Fitting an antibody to the helical face of FliJ

A helical surface that mixes charged and nonpolar side chains poses a double problem: a binder must cover the nonpolar groups without stripping water from charges it cannot pair. The flagellar protein FliJ of Betaproteobacteria offers such a surface, with methionine, tryptophan and leucine lying among lysine, arginine and aspartate.

The target sequence is: MSKFDLLIRLAQDKLDEAAKRMKQAQQAQTQAEATLRQVDAFLADYQQRVLHMAQRGLGVGQWRDARLFLLKLEEARQQQQHELDRCVQRFLLEKQAWLGLRKQLKSYQVLQEREAERLSVRQRKAEQKQMDEFAARISSQDKAE

The starting antibody Fv is: VH: QVQLQESGPGLVKPSETLSLTCTVSGFTLRYAFWHWVRQAPGKGLEWLGVIVYTVLTNYNTPFTSRLTISVDTSKNQFSLKLSSVTAADTAVYYCARETEDMELHWGQGTLVTVSS VL: EIVLTQSPDFQSVTPKEKVTITCRASQSVGKFLHWYQQKPDQSPKLLIKHASTLASGIPSRFSGSGSGTDFTLTINSLEAEDAATYYCQQSNVLSATFGQGTKLEIK

Modelled complex:
């Protein structure tokens, strides 16, 4: 109907698409958090096992192998922490995009309200002018008679 | 402007379900993040969960098995249900709207007591 | 999960003194940290948004600073009406976690 009806519909479609991306980003973040908890639990458990073996005496080769494996686990934990950080930032960006699109939709709705008000005022003025013209014709006819 | 009002029973028996409703005026549910937060007597603020219209919910981890947050768009309301309550769930419950700046705009709160 | 740890838990303070409350996050929250004041039997009231922006109607004696993991709320000349509990809250992720609170009392 109005030009703003199309703009509002398009903005709503964009908002719905942004909501999908926000949900996907939240799911990715949740998965990354779960993976980091699993890595942390495994690392903590292995560190305790190494301490127990060290208290009972380790050979040089066994100690070297345990230390190398701990270093690899620490690298994996660090890499998983970076992945979680990326997921958190991605979610924040998608949330900000959703908020921006909502603001745009609101602005179109305000413009639509203003246009409807302008049309209403124009309509009332036209009706008043028509009524004034009718009254003037009636008044002239009565005096002529 | 935007007003949030919590409503529901003030007393709930142990093992039953606590049910609260937040009625929103001056703002459409579709366009915000809607939170529930509670505060046990003499304790700090504890976030329970958030709902974004019908798209997304997220709950605080200890509550994931007991908590449901839902919306009723026809009444412009969102609701909290917490199952299997105990005395530890006695608290003031707040609903809140997350603003464009991501801070919370709070309702007045409603006290729910869990007691036999 | 992001944990916010406030310090101190409690402080008894003389009027007109400067008060500093800290909030430390377990992960970076950027500038998405907010401070609330809560008086007994009232809803929390926003003081500071985005770490340092004063909310509308809040006295200028309140200020905030920080970013990332370390944040500070400062009351430059404490007044009797400032006796309350103060909370930090992060909005960097969906879970809107709060610090444990800092209770200020007037001595």
């Amino acid at each position: 109907m109005s030009k703003f009806d199309l703009l509002i519909r398009l903005a709503q479609d964009k908002l719905d698409e942004a909501a999908k991306r926000m949900k996907q980003a939240q799911q990715a973040q949740t998965q990354a958090e779960a993976t980091l908890r699993q890595v942390d639990a495994f690392l903590a458990d292995y560190q305790q096992r190494v301490l127990h073996m060290a208290q009972r005496g380790l050979g040089v080769g066994q100690w070297r192998d345990a230390r190398l494996f701990l270093l690899k686990l620490e690298e994996a934990r660090q890499q998983q922490q970076h992945e979680l950080d990326r997921c958190v930032q991605r979610f924040l960006l998608e949330k900000q995009a959703w908020l921006g699109l909502r603001k745009q939709l609101k602005s179109y709705q305000v413009l639509q309200e203003r246009e409807a008000e302008r049309l209403s005022v124009r309509q009332r003025k036209a009706e008043q002018k028509q009524m004034d013209e009718f009254a003037a014709r009636i008044s002239s006819q009565d005096k002529a008679e | 402007q935007v007003q949030l009002q919590e409503s529901g029973p003030g007393l709930v028996k142990p093992s039953e379900t606590l049910s609260l409703t937040c009625t929103v005026s001056g703002f459409t549910l579709r366009y915000a993040f809607w939170h529930w937060v509670r505060q046990a007597p003499g304790k700090g603020l504890e976030w329970l969960g958030v709902i974004v219209y019908t798209v997304l919910t997220n709950y605080n981890t200890p509550f994931t098995s007991r908590l449901t947050i839902s919306v009723d768009t026809s009444k412009n309301q969102f609701s909290l249900k917490l199952s299997s309550v105990t005395a530890a769930d006695t608290a003031v419950y707040y609903c809140a709207r997350e603003t464009e700046d991501m801070e919370l705009h709070w309702g007045q709160g409603t006290l729910v007591t869990v007691s036999s | 999960e992001i944990v916010l740890t406030q310090s101190p838990d409690f402080q008894s303070v003389t009027p007109k003194e400067k008060v500093t409350i800290t909030c430390r996050a377990s992960q970076s929250v950027g500038k998405f940290l907010h401070w609330y004041q809560q008086k007994p039997d009232q809803s929390p009231k926003l003081l500071i948004k985005h770490a340092s922006t004063l909310a509308s109607g809040i006295p200028s004696r309140f200020s905030g600073s920080g970013s990332g993991t370390d944040f500070t709320l400062t009351i430059n000349s404490l007044e009797a009406e400032d006796a309350a509990t103060y909370y930090c809250q992060q909005s960097n992720v969906l879970s809107a976690t709060f610090g444990q609170g800092t209770k200020l009392e007037i001595k």

Binder residues carry the label HC (heavy chain) or LC (light chain), unlabelled residues belong to FliJ, and numbering runs sequentially along each chain. All structures and outcomes here are computed, so each verdict describes a modelled interface that no experiment has tested. Each variant is compared with the template, the best design so far.

The first variant changes HC Thr28 to Ser and HC Asn58 to Leu. The threonine has no lasting contact with FliJ, and the asparagine, in CDR-H2, only grazes Gln26. Computed binding goes up sharply, and both changes enter the template. The serine also lacks a steady partner, the leucine just brushes Gln26 and Thr30, and HC Leu56 loses its contact with Met22. These contacts do not explain the gain, and neither change can be credited alone.

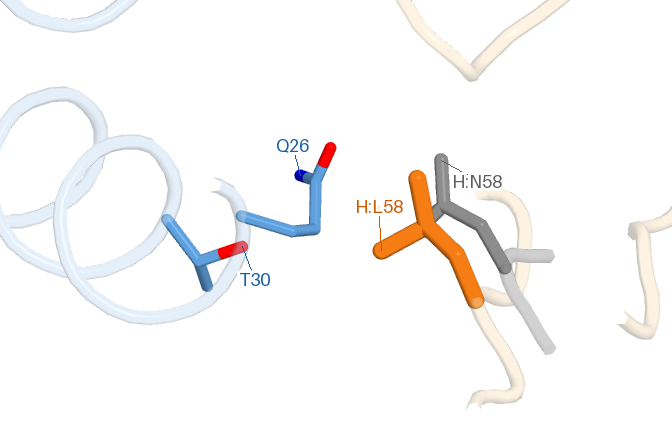
HC Asn58 to Leu, with the old side chain in gray, the new one in orange, and target residues Gln26 and Thr30 in blue. In every panel, a dashed line is a polar contact in that particular model; only those that persist from model to model count as bonds in the text.

The next variant combines HC Arg30 to Lys with LC Leu94 to Asp. The arginine, in CDR-H1, forms a salt bridge with Asp16, while the leucine, in CDR-L3, rests against Gln26 and Phe91. The pair is predicted to be severely damaging, and no reliable binding mode emerges. A carboxylate is probably a poor neighbour for Phe91, although the shorter reach of lysine may also matter.

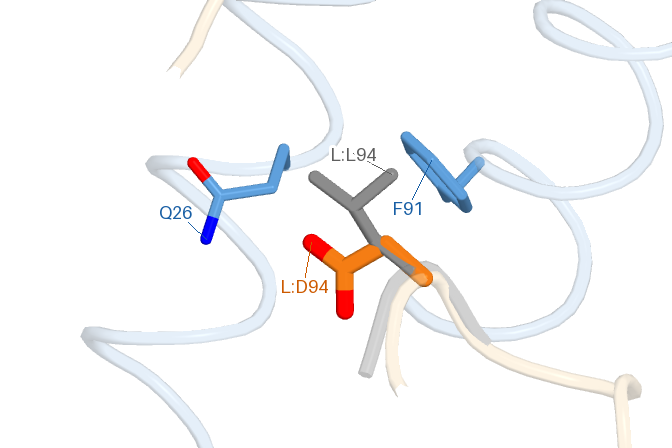
LC Leu94 to Asp, beside Gln26 and Phe91.

HC Glu100 to Lys reverses the charge of a CDR-H3 residue that lies against Arg102 and forms a salt bridge with it. This variant is far inferior by the score and cannot be placed on FliJ with confidence. The likely cause is that an attraction has become a repulsion.

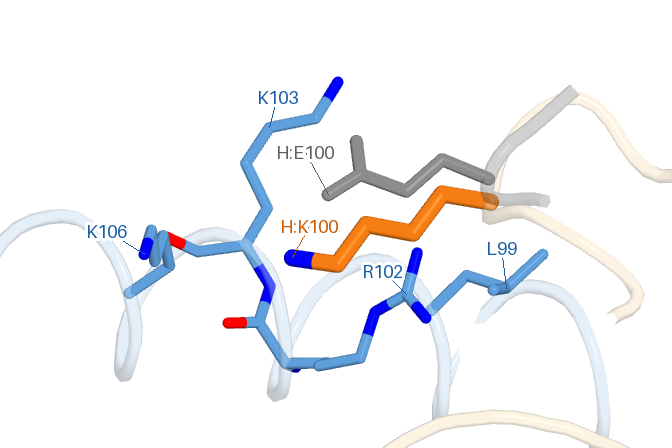
HC Glu100 to Lys, overlaid on the template's pose near Leu99, Arg102, Lys103 and Lys106.

In CDR-H2, HC Val55 to Tyr replaces a residue that touches Ala19 and Lys23 and makes a backbone hydrogen bond to the latter. The change is predicted to be advantageous and joins the template. Tyrosine keeps the contact with Ala19, gives up those with Lys23, and forms a hydrogen bond to Asp16. Its length plausibly lets it cover the small alanine while delivering a hydroxyl to the carboxylate.

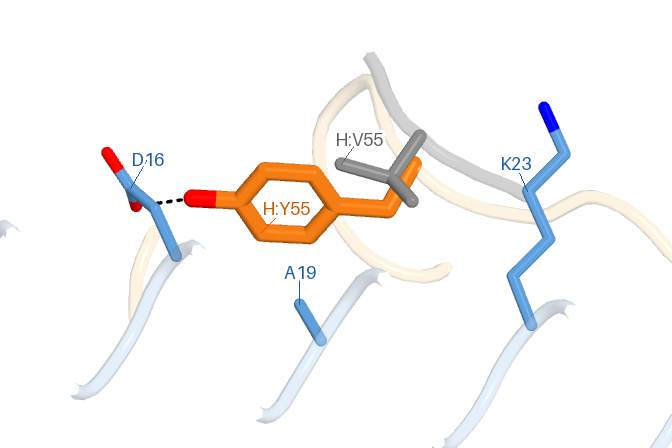
HC Val55 to Tyr, with Asp16, Ala19 and Lys23.

LC Val93 to Tyr makes the same substitution in CDR-L3, where the valine sits against Val88. Computed binding goes down steeply, leaving no dependable model of the complex. There may be too little room here for an aromatic ring.

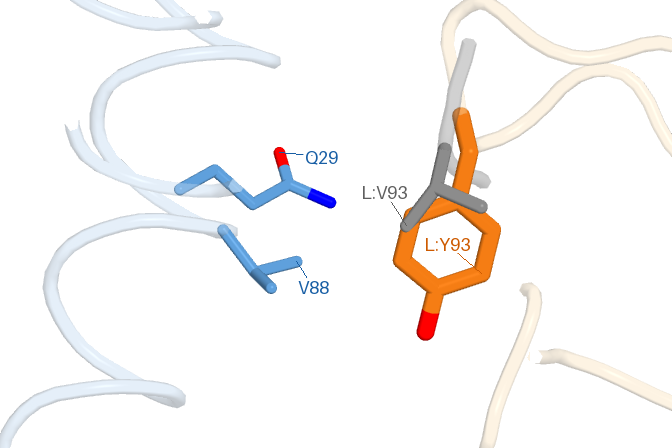
LC Val93 to Tyr, near Gln29 and Val88.

HC Tyr31 to Lys alters a CDR-H1 residue that nestles against Leu15, Arg102 and Leu105, with a hydrogen bond to Gln12 and a backbone hydrogen bond to Arg102. By the score the variant is greatly inferior, and its position on FliJ is uncertain. Lysine presumably cannot replace the broad ring or its hydroxyl, and it brings positive charge close to Arg102.

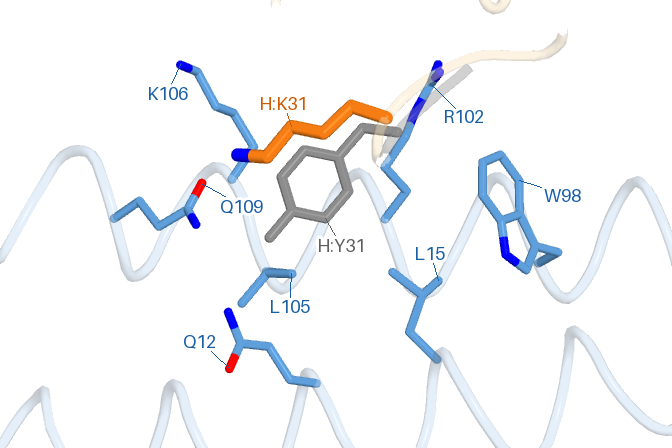
HC Tyr31 to Lys, overlaid on the template's pose among Gln12, Leu15, Arg102 and Leu105.

Another variant pairs HC Tyr55 to Glu with HC Met102 to Asn. The tyrosine engages Asp16 and Ala19, and the methionine, in CDR-H3, lies along Lys95. Together the changes are predicted to be very damaging, and no convincing complex forms. Glutamate may repel Asp16, and asparagine may cover the hydrocarbon stem of Lys95 poorly, but the two effects cannot be separated.

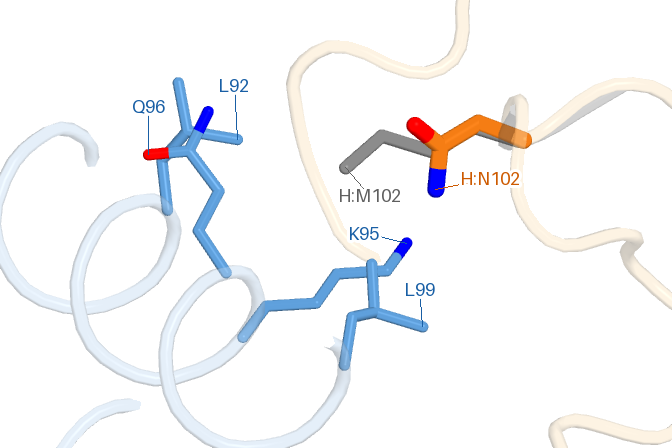
HC Met102 to Asn, overlaid on the template's pose with Leu92, Lys95, Gln96 and Leu99.

HC Tyr55 to Gly is then combined with HC Glu100 to Asp, altering the partners of Asp16 and Arg102 respectively. Computed binding drops a long way, with no trustworthy arrangement to inspect. Glycine removes the ring and may loosen the loop, while aspartate keeps the charge but may fall short of the arginine. Either could be responsible.

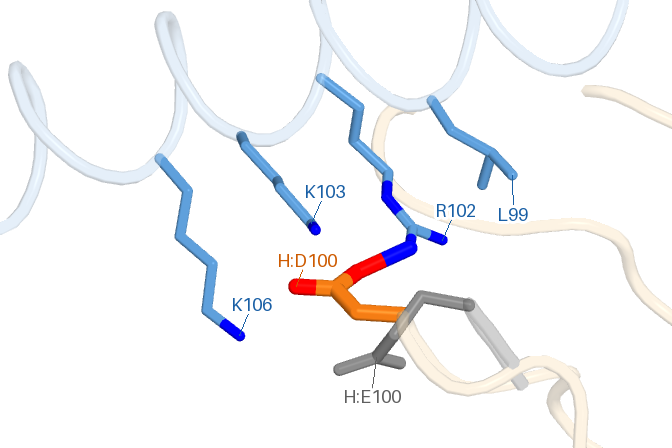
HC Glu100 to Asp, near Leu99, Arg102, Lys103 and Lys106.

HC Phe33 to Glu concerns a CDR-H1 ring that contacts Met22, Lys95 and Trp98. The prediction is one of heavy damage, and the binding mode is unresolved. Although glutamate could in principle pair with Lys95, this spot appears to need the nonpolar bulk of the ring.

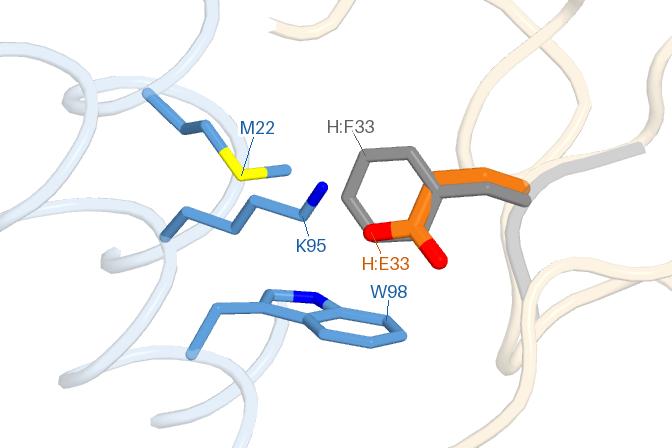
HC Phe33 to Glu, overlaid on the template's pose against Met22, Lys95 and Trp98.

HC Met102 to Ala, made alone, shortens the side chain that runs beside Lys95. The variant is much inferior by the score and finds no settled position. The length of methionine seems to matter, probably because it covers the nonpolar part of the lysine. The earlier result with asparagine is consistent with this reading.

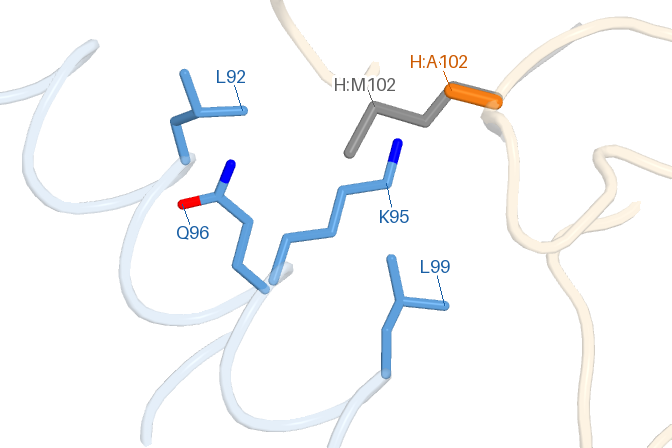
HC Met102 to Ala, overlaid on the template's pose with Leu92, Lys95, Gln96 and Leu99.

LC Phe32 to Tyr adds a hydroxyl to a CDR-L1 ring that leans on Leu92. The change is predicted to be tolerated without clear benefit, so the template keeps phenylalanine. Tyrosine retains the contact and adds a hydrogen bond to Gln96. That bond may do little more than replace those both groups would make with water.

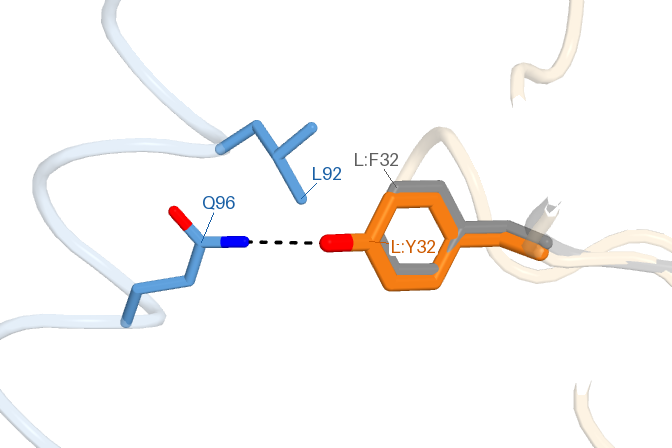
LC Phe32 to Tyr, with Leu92 and Gln96.

LC Val93 to Ala puts a smaller residue at the contact with Val88. Computed binding goes down markedly. The contact with Val88 disappears, although LC Ala93 and LC Ser91 gain backbone hydrogen bonds to Lys95 and HC Met102 now reaches Leu99. New contacts therefore need not make a better interface. Since tyrosine also fares badly, the position seems to call for something close to valine in size.

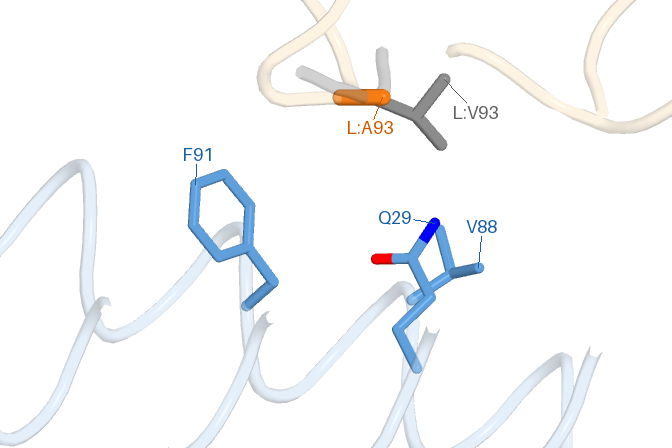
LC Val93 to Ala, near Gln29, Val88 and Phe91.

HC Val52 to Leu lengthens a CDR-H2 side chain that only skims Met22. This variant is superior by the score and becomes the template. Leucine settles against Ala19 and Trp98, and HC Tyr55 gains a contact with Lys20. The longer side chain probably fills nonpolar space that valine leaves open.

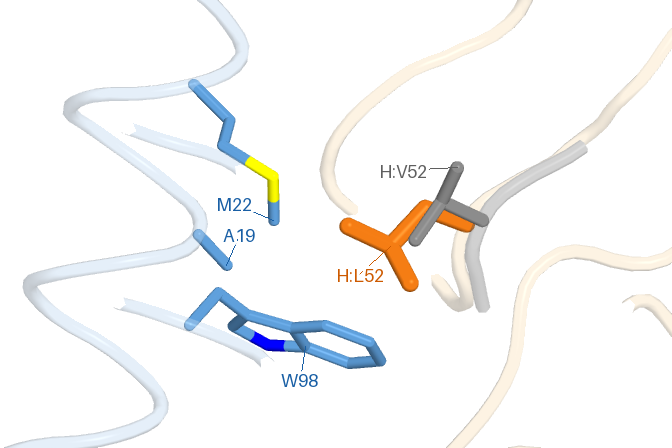
HC Val52 to Leu, among Ala19, Met22 and Trp98.

LC Asn92 to Lys changes a CDR-L3 residue in faint contact with Val88 and Leu92. Computed binding is essentially unchanged, and asparagine stays. Lysine lies more fully against both residues, but the cost of bringing a charge near them may offset the added contact.

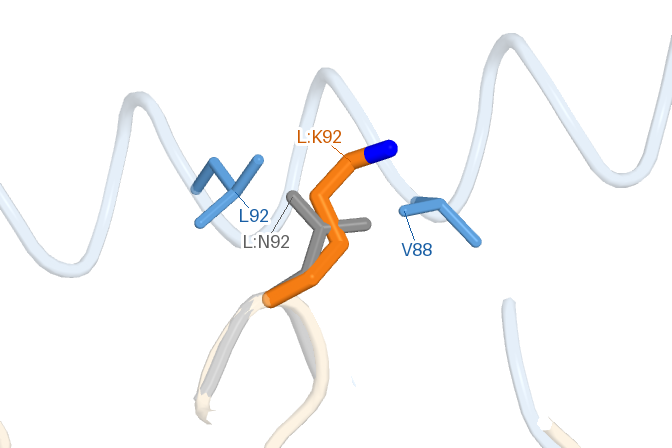
LC Asn92 to Lys, beside Val88 and Leu92 of FliJ.

A further variant joins HC Tyr55 to Ile with LC Leu94 to Gly. The tyrosine touches Asp16, Ala19 and Lys20 and donates a hydrogen bond to the aspartate, while the leucine meets Gln26 and Phe91. The combination is predicted to be damaging. Isoleucine keeps Ala19 and Lys20 but loses Asp16, and glycine scarcely reaches Phe91, although HC Leu56 regains Met22. Either loss could account for the decline.

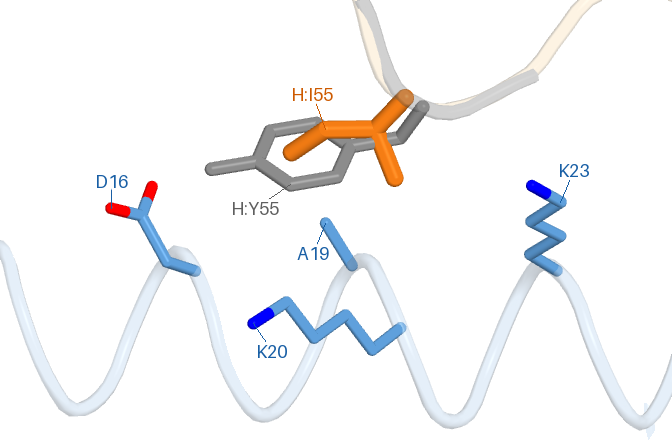
HC Tyr55 to Ile, with Asp16, Ala19, Lys20 and Lys23.

HC Phe33 to Thr puts a small, neutral residue in place of the ring that meets Met22, Lys95 and Trp98. The result is far inferior by the score, and the complex cannot be modelled reliably. Because threonine and glutamate both fare badly, loss of the ring is a likelier common cause than charge.

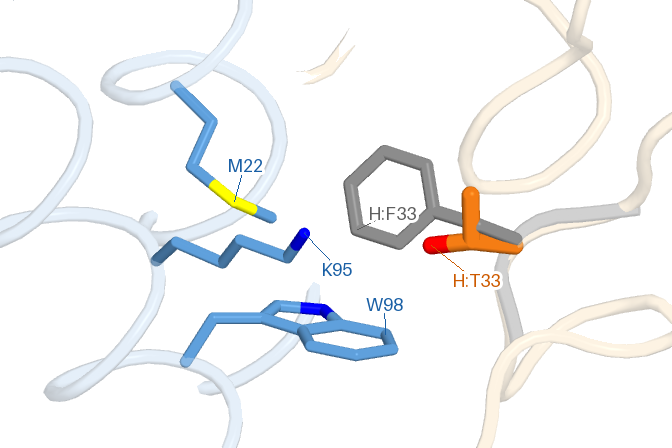
HC Phe33 to Thr, overlaid on the template's pose against Met22, Lys95 and Trp98.

The best design overall carries HC Thr28 to Ser, HC Val52 to Leu, HC Val55 to Tyr and HC Asn58 to Leu, with the light chain unchanged. It is far superior to the start by the score, and its interface is predicted with confidence.

Its sequence is: VH: QVQLQESGPGLVKPSETLSLTCTVSGFSLRYAFWHWVRQAPGKGLEWLGVILYTYLTLYNTPFTSRLTISVDTSKNQFSLKLSSVTAADTAVYYCARETEDMELHWGQGTLVTVSS VL: EIVLTQSPDFQSVTPKEKVTITCRASQSVGKFLHWYQQKPDQSPKLLIKHASTLASGIPSRFSGSGSGTDFTLTINSLEAEDAATYYCQQSNVLSATFGQGTKLEIK

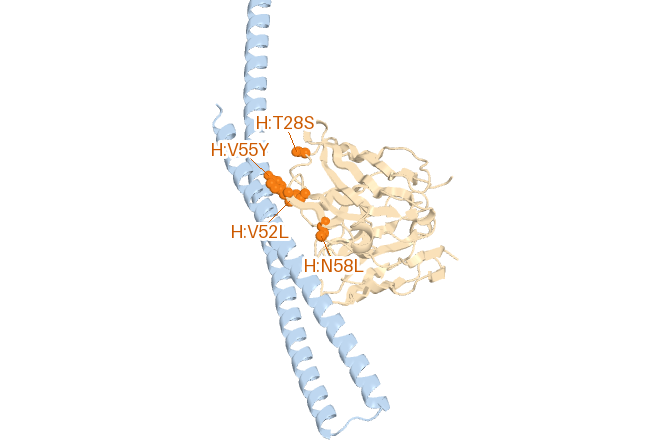
The whole final complex, with FliJ in pale blue, the binder in pale orange, and side chains that differ from the start as orange spheres.

Against this face of FliJ, the predictions favor an aromatic and aliphatic core: HC Tyr31 against Leu15, Arg102 and Leu105, HC Phe33 against Met22 and Trp98, HC Leu52 reaching Ala19 and Trp98, and HC Met102 along Lys95. The light chain extends this cover with LC Phe32 or Tyr32 on Leu92, LC Val93 on Val88 and probably LC Leu94 on Phe91. HC Ser28 and HC Leu58 are favored as a pair, for reasons the contacts do not reveal.

Around the core, the favored design gives target charges a partner. HC Glu100 pairs with Arg102, and HC Tyr55 offers its hydroxyl to Asp16. HC Arg30 also pairs with Asp16 and HC Glu98 with Lys95, though no variant isolates their contributions. The predictions argue against placing positive charge near Arg102, replacing the rings at HC 31 and HC 33, shortening HC Met102, or making LC Val93 much larger or smaller.